A phenylalanine sits in the middle of the binding site on this target, the ribonuclease P protein component from Buchnera aphidicola. Around it runs a largely helical surface of aliphatic side chains, arginines and lysines.

Target sequence: MGLSIPRKNIKYAHNRNLIKRLVRETFRLLQYKLLFMDFVVIAKKNILYLNNKNIIDMLNSLWANYYR

Starting minibinder: SPADAEQARLRAAFEAALATGDPDLVDKAAEAYLSFLIDNARLRTVLEVLDALVKFLEGEPDTPQSDIEELKAGSKRIRKNIDEIEARINQ

The two are predicted to dock like this:
Amino acid sequence: MGLSIPRKNIKYAHNRNLIKRLVRETFRLLQYKLLFMDFVVIAKKNILYLNNKNIIDMLNSLWANYYR
Amino acid sequence: SPADAEQARLRAAFEAALATGDPDLVDKAAEAYLSFLIDNARLRTVLEVLDALVKFLEGEPDTPQSDIEELKAGSKRIRKNIDEIEARINQ
């Protein structure tokens, strides 16, 4: 009288959804950090061609994306 | 360095969790490791961890293939961006 049902890890399906969310959230965080780093690199290499207003506008835009 | 020692500890815990195949352990170890790597700007290593997580999900039953392809595309895009930024810094 042995009906052996393969153990489906139904609780593990929930945890796999958590891993997907972690990966997606990490992608979003990395995207913002990379865009900011890219801007900083470009600004440093071209500082002689940027004026203070363009730099301030760019920084204000980044602040709006990361702070309330 | 203290940061390098901590990274080695977190990497070992993450690799051990992957070997168990337990998604709960993988999630917890990955979250700790990713948090450290991002805080310490170890960006290429973040990509390695993300690729490992996608491969883990790919090996699990019931993960839709469309989710896998979406995550792989995201990882590839981030890698290209990191390569470009590092090339600009070094050149």

All structures and binding outcomes here are computational estimates, and none has been measured. Each variant is made from, and compared with, the best design so far, called the parent.

## Position 27

Binder D27, in helix 2, only grazes target L18, I19 and L22. What does D27F do?

Predicted binding is improved, and the variant becomes the parent. The new ring rests against all three residues, although binder E31 loses touch with target L22. A large nonpolar side chain probably covers this greasy patch better than a short, charged one.

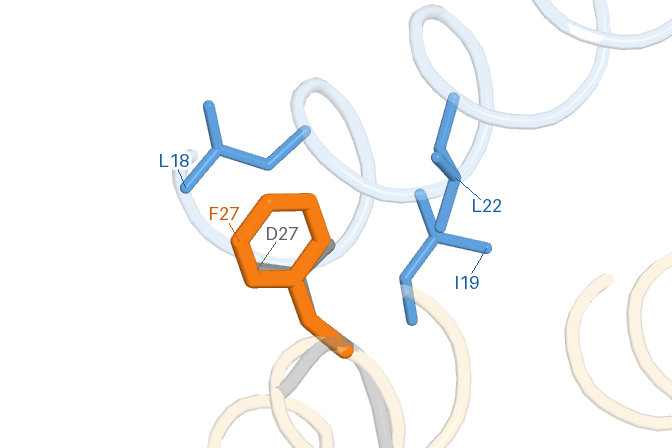
D27F beside target L18, I19 and L22, with the old binder laid onto the new pose (old side chain gray, new one orange, target residues blue). Only one of the repeated predictions is pictured each time, with dashes for its possible hydrogen bonds; the discussion ignores those that don't recur across predictions.

## Position 60

Binder E60 lies in a loop against target R16. How does E60M fare?

The change is computed to be favorable and is kept. Methionine still lies along R16, and binder T63 now joins it, while binder N81 loses contact with target Y66. Arginine has a hydrocarbon stem below its charged tip, which may suit a flexible, nonpolar neighbor.

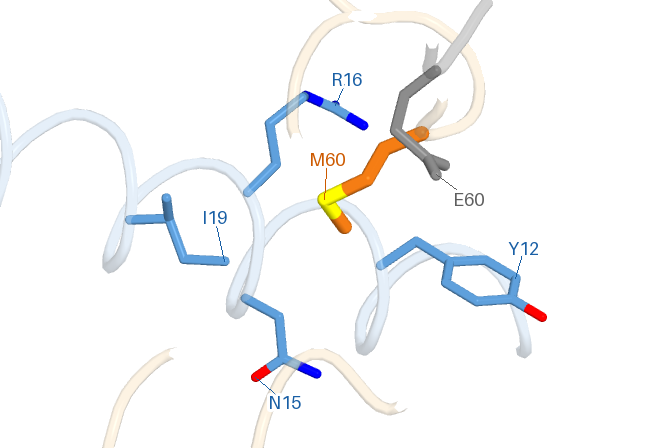
E60M with target Y12, N15, R16 and I19.

## Positions 54 and 75

Binder V54 brushes target V23, and binder S75 meets the central phenylalanine, target F27. What follows from V54I/S75L?

The variant is more likely to bind, by the model, and both changes carry forward. I54 has no steady target contact, L75 sits against F27, and binder I38 gains a backbone hydrogen bond with target K33. Leucine plausibly offers the ring more nonpolar surface than serine does, but the two changes are not tested separately.

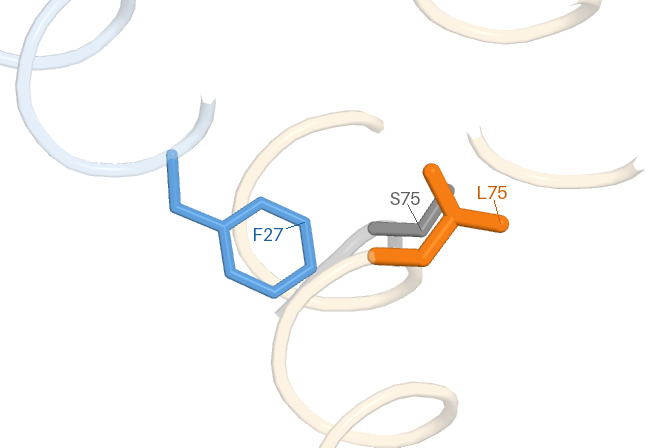
S75L next to target F27.

## Position 61

In the loop, binder P61 touches target Y12 and makes a backbone hydrogen bond to target R16. What happens with P61F?

Predicted binding is reduced, so proline stays. Phenylalanine preserves the hydrogen bond but not the Y12 contact, and binder I78 parts from target Q31. Proline's compact, rigid ring may hold the loop in a shape that fits the tyrosine.

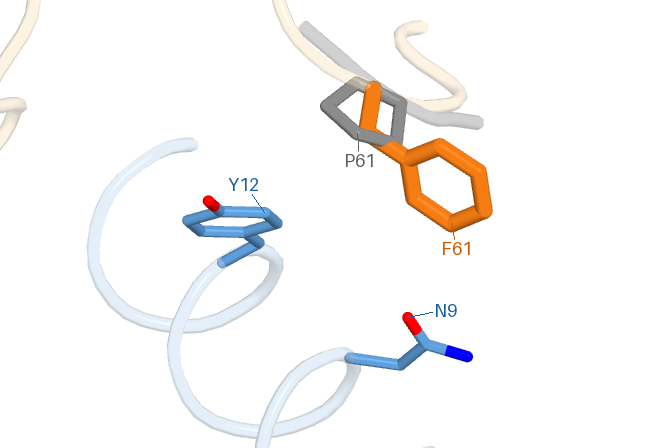
P61F with target N9 and Y12.

## Positions 67 and 70

On helix 4, binder D67 and E70 form salt bridges with target K20 and R24, respectively. What is the effect of D67N/E70T?

It is computed to be strongly unfavorable, and the parent stands. The model cannot place this variant on the target reliably, so its contacts are unknown. Both replacements are neutral, which suggests that pairing the target's positive charges matters, though neither bridge can be singled out.

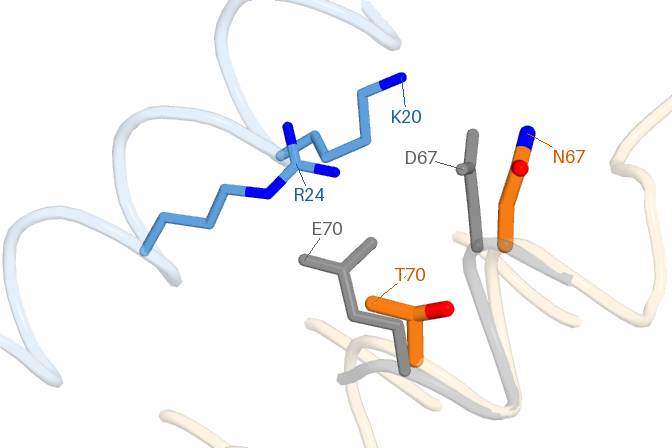
D67N/E70T near target K20 and R24, with the variant laid onto the parent's pose.

## Positions 27, 78 and 85

Binder F27 covers target L18, I19 and L22. Binder I78 contacts target L30 and Q31, and binder I85 meets target L34, M37 and D38. How does F27D/I78M/I85L compare?

Predicted binding is improved, making this the new parent. The restored D27 touches only L18, M78 spans target F27 and L30, and L85 retains M37 and D38. Binder I38 now leans on target K33, binder D39 makes a backbone hydrogen bond with it, and binder A41 reaches target M37.

Since D27F alone is favorable in the starting design, the helix 4 changes may outweigh a cost of reversing it, perhaps through methionine's reach to the central ring. Their separate contributions are unknown.

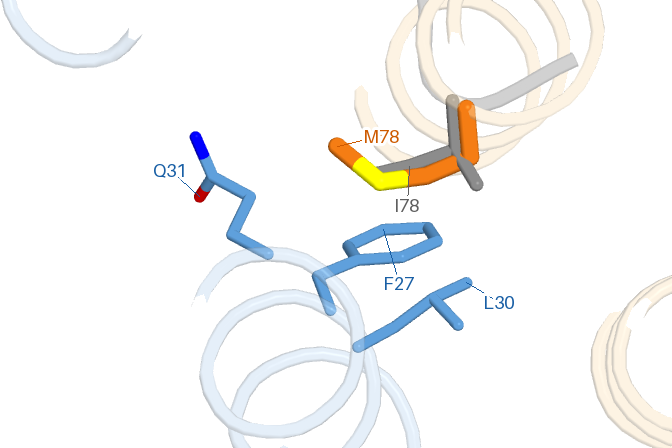
I78M among target F27, L30 and Q31.

## Positions 78, 81 and 85

Binder M78 lies against target F27 and L30, binder N81 skims target L34 and Y66, and binder L85 touches target M37 and D38. What does M78L/N81D/L85F bring?

This variant is less likely to bind, by the model, and is set aside. L78 has the same partners, D81 skims only L34, and F85 adds target L34. Binder V46 gains target L30, while binder I38 loses target L29. These contacts do not clearly explain the result.

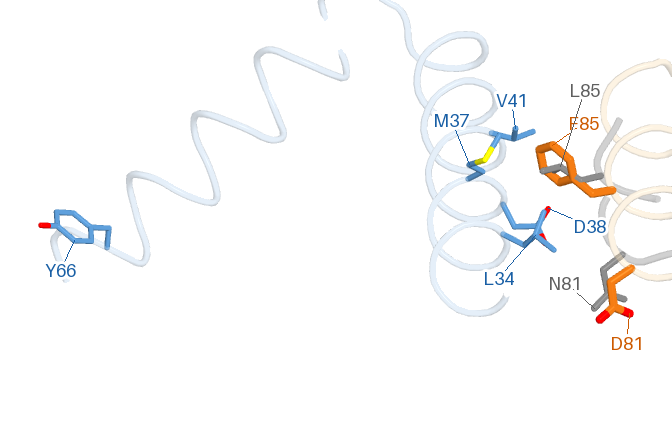
L85F and N81D with target L34, M37, D38, V41 and Y66.

## Positions 54, 70 and 74

Binder I54 and G74 lightly touch target V23 and F27, respectively, while binder E70 pairs with target R24. How does I54W/E70D/G74I turn out?

The combination is computed to be unfavorable and is dropped. I74 settles against F27, but W54 has no steady target partner and the shorter D70 loses the salt bridge. Binder L50 and L57 also lose target F27 and K20, respectively, despite gains elsewhere such as a bridge from binder D27 to target R21. The shortened acid or crowding by the larger side chains could be responsible.

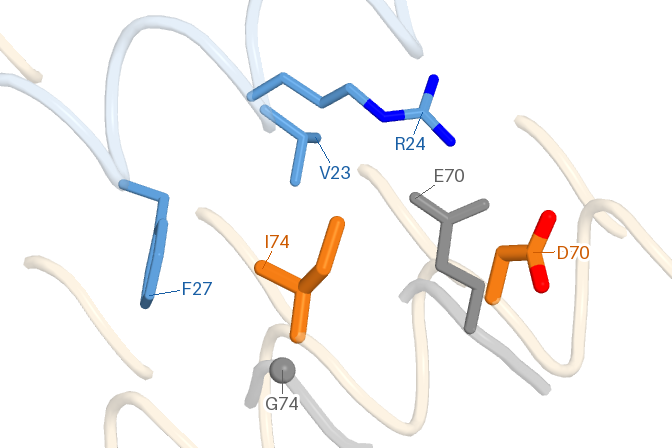
G74I and E70D with target V23, R24 and F27.

## Position 56

Binder F56, in helix 3, rests on target I19. What happens with F56A?

Predicted binding is reduced, and phenylalanine is retained. Alanine makes no lasting target contact. Binder E31 also loses target L22, and binder I38 loses its hydrogen bond with target K33. The ring probably provides nonpolar cover for I19 that a methyl group cannot.

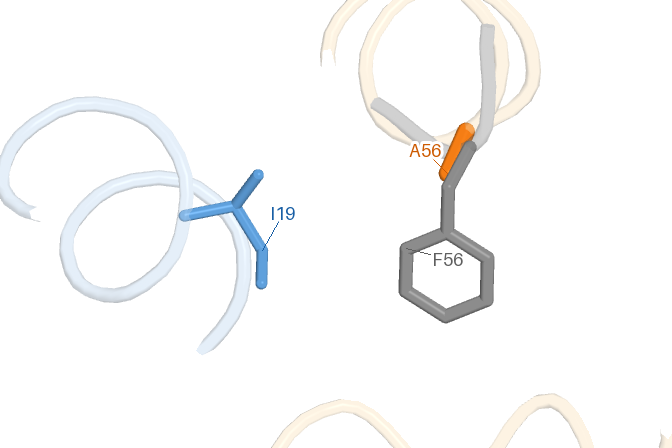
F56A beside target I19.

## Position 82

Binder I82 contacts target L34. Does I82V make a difference?

Predicted binding is essentially unchanged, and the parent keeps isoleucine. Valine still reaches target L34, so either branched, nonpolar side chain appears sufficient.

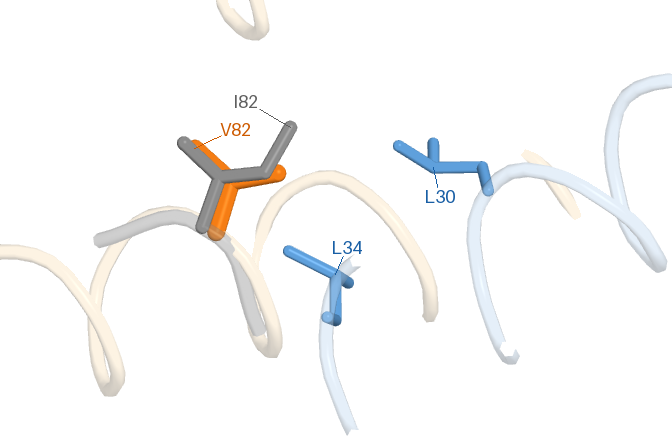
I82V with target L30 and L34.

## Position 24

Binder D24 makes glancing contact with target H14 and L18. What does D24E do?

The variant is about as likely to bind as the parent, by the model, and is not adopted. Glutamate brushes the same residues plus target N15. It preserves the charge and remains peripheral, which may be why the extra length matters little.

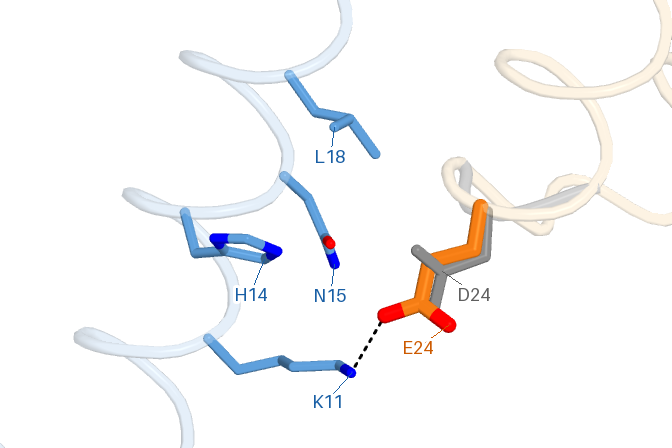
D24E near target K11, H14, N15 and L18, with the old binder laid onto the new pose.

## Positions 60, 75 and 85

Binder M60 touches target N15 and R16, binder L75 meets target F27, and binder L85 contacts target M37 and D38. What if M60E/L75S/L85I restores their starting identities?

The reversal is computed to be unfavorable, so the parent remains. E60 forms a salt bridge with R16 but leaves N15, S75 still touches F27, and I85 adds target L34. Among other shifts, binder D39 and A41 lose their links to target K33 and M37. Reduced nonpolar coverage at 60 and 75 would fit the earlier variants, and a new salt bridge evidently need not mean a better design.

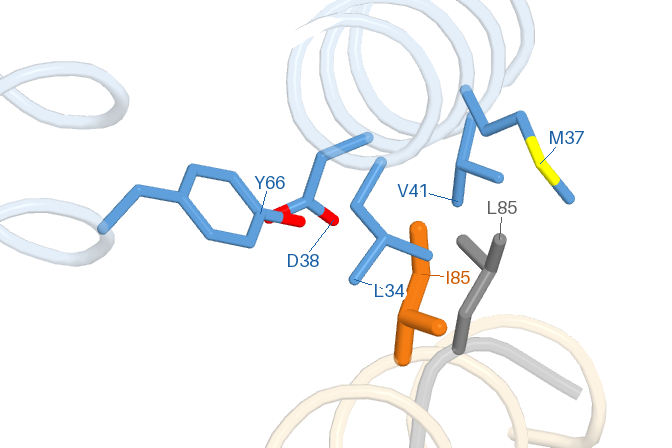
L85I with target L34, M37, D38, V41 and Y66.

## Position 28

Binder K28 has no consistent contact with the target. How does the charge reversal K28E fare?

It is computed to be roughly neutral, and lysine stays. Glutamate likewise finds no partner, although binder L43 gains contact with target L34. This position probably lies too far from the target for its charge to matter much.

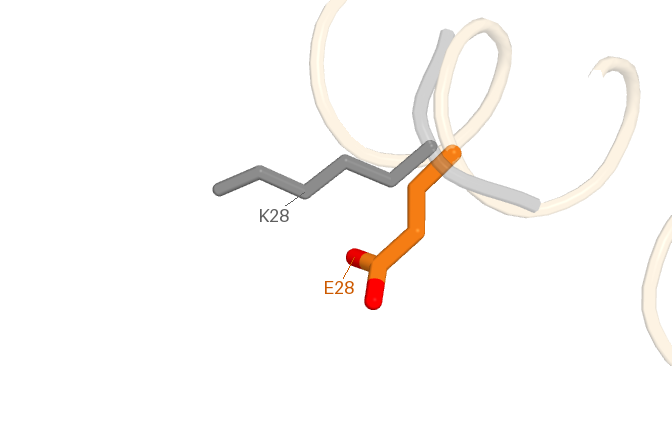
K28E, with no target residue close enough to draw.

## Positions 34 and 57

Binder L34 sits against target L22 and T26, and binder L57 against target R16, I19 and K20. What comes of L34A/L57F?

Predicted binding is greatly reduced, and both leucines are kept. A34 holds only L22, and F57 only I19. Binder E31 loses target L22, and the backbone hydrogen bonds from binder I38 and D39 to target K33 disappear. Alanine may leave a gap while the rigid ring fits poorly, but either change could dominate.

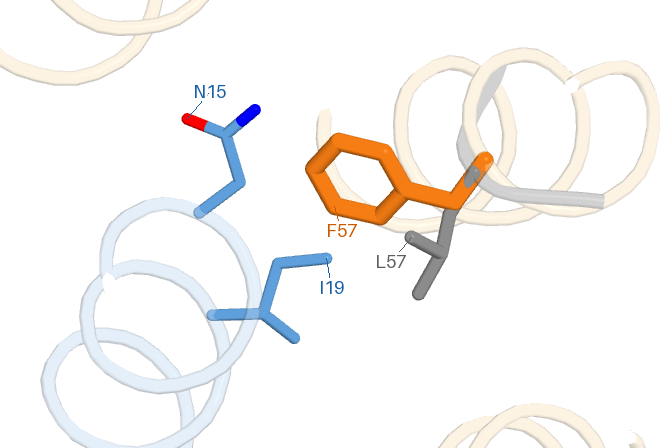
L57F near target N15 and I19, with the old binder laid onto the new pose.

## Positions 61 and 91

Binder P61 meets target Y12 and hydrogen-bonds to target R16, while the binder's terminal Q91 grazes target K45. What is the effect of P61A/Q91D?

The variant is less likely to bind, by the model, and is not carried forward. A61 keeps the backbone hydrogen bond but loses Y12, and D91 still only grazes K45. The parallel with P61F suggests that proline's shape matters, although an effect of Q91D cannot be excluded.

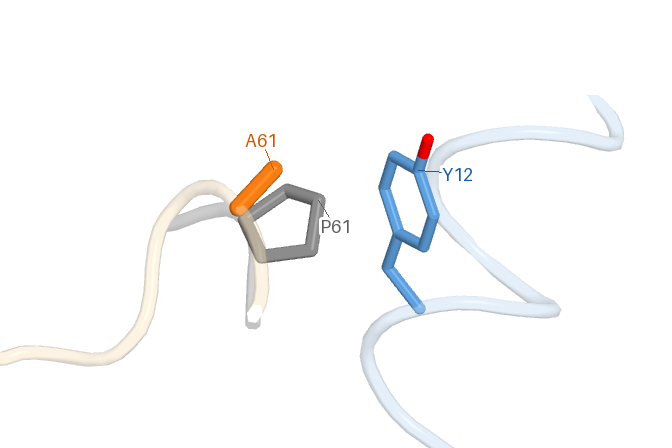
P61A beside target Y12.

## Positions 25, 27 and 60

Binder L25 has no steady target partner, binder D27 touches target L18, and binder M60 lies along target N15 and R16. How does L25K/D27Q/M60H compare?

These changes are computed to be unfavorable and are discarded. K25 remains out of contact, Q27 adds target I19, and H60 keeps only R16. Binder P23 gains target Y12 and R16, while binder P61 loses its hold on both. A disturbed loop is one plausible cause, though no single change is isolated.

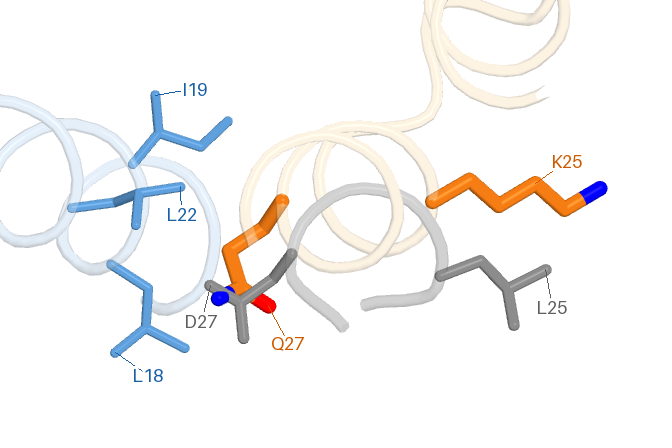
D27Q and L25K with target L18, I19 and L22.

## Position 38

Binder I38 leans on target L29 and K33 and makes a backbone hydrogen bond with the lysine. What does I38D do?

Predicted binding is reduced, so isoleucine stays. Aspartate forms a salt bridge with K33 but gives up L29 and the hydrogen bond. Binder D39 also loses its bond to K33, and binder L34 loses target T26. The new charge pair seemingly cannot repay the lost nonpolar and backbone contacts.

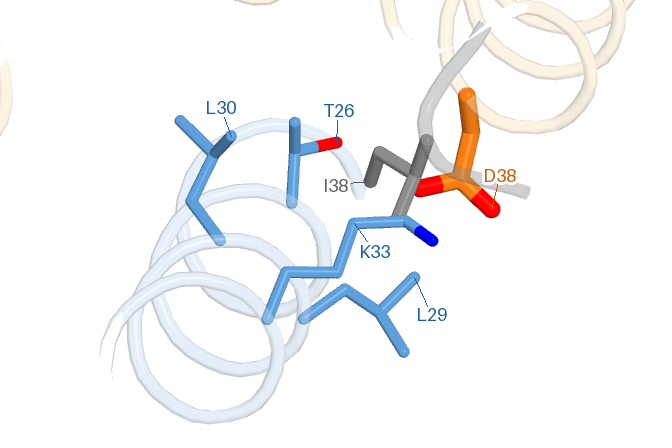
I38D among target T26, L29, L30 and K33.

## What the target wants

The best design overall comes from the F27D/I78M/I85L variant and differs from the start by V54I/E60M/S75L/I78M/I85L. Its predicted binding is greatly improved over the start, and its interface is modelled with confidence.

Final sequence: SPADAEQARLRAAFEAALATGDPDLVDKAAEAYLSFLIDNARLRTVLEVLDALIKFLEGMPDTPQSDIEELKAGLKRMRKNIDELEARINQ

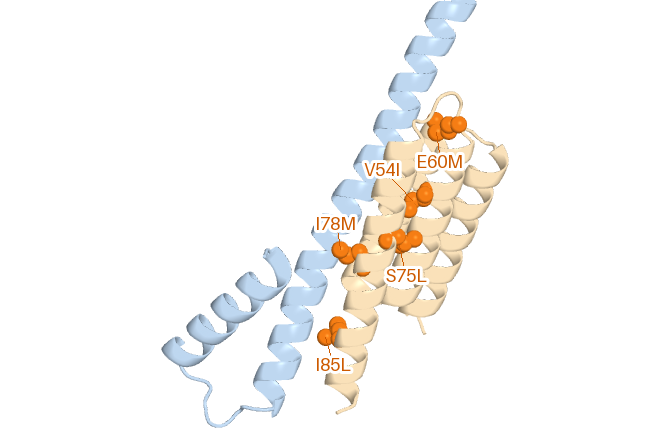
The whole final complex, with the target pale blue, the binder pale orange and side chains that differ from the start as orange spheres.

The predictions favor a nonpolar center, with binder L50, L75 and M78 around target F27. Beside it, they favor leucines at binder 34 and 57 and a large side chain such as phenylalanine at 56, together covering target I19, L22 and T26. Isoleucine suits binder 38, opposite target L29 and K33. In the binder's loop, methionine at 60 and proline at 61 suit target Y12, N15 and R16.

Along helix 4, the predictions favor keeping binder D67 and E70 as acidic partners for target K20 and R24. Binder 82 accepts isoleucine or valine, and L85 lies against target M37 and D38. Support for L75, M78 and L85 comes only from combined changes, while L50 and the salt bridge from binder R88 to target D38 are never tested directly.

The modelled results argue against neutralizing both helix 4 acids, combining a smaller residue at binder 34 with a bulkier one at 57, trimming F56, replacing P61, or trading I38 for an acid. The changes tried at peripheral binder positions 24 and 28 make little predicted difference.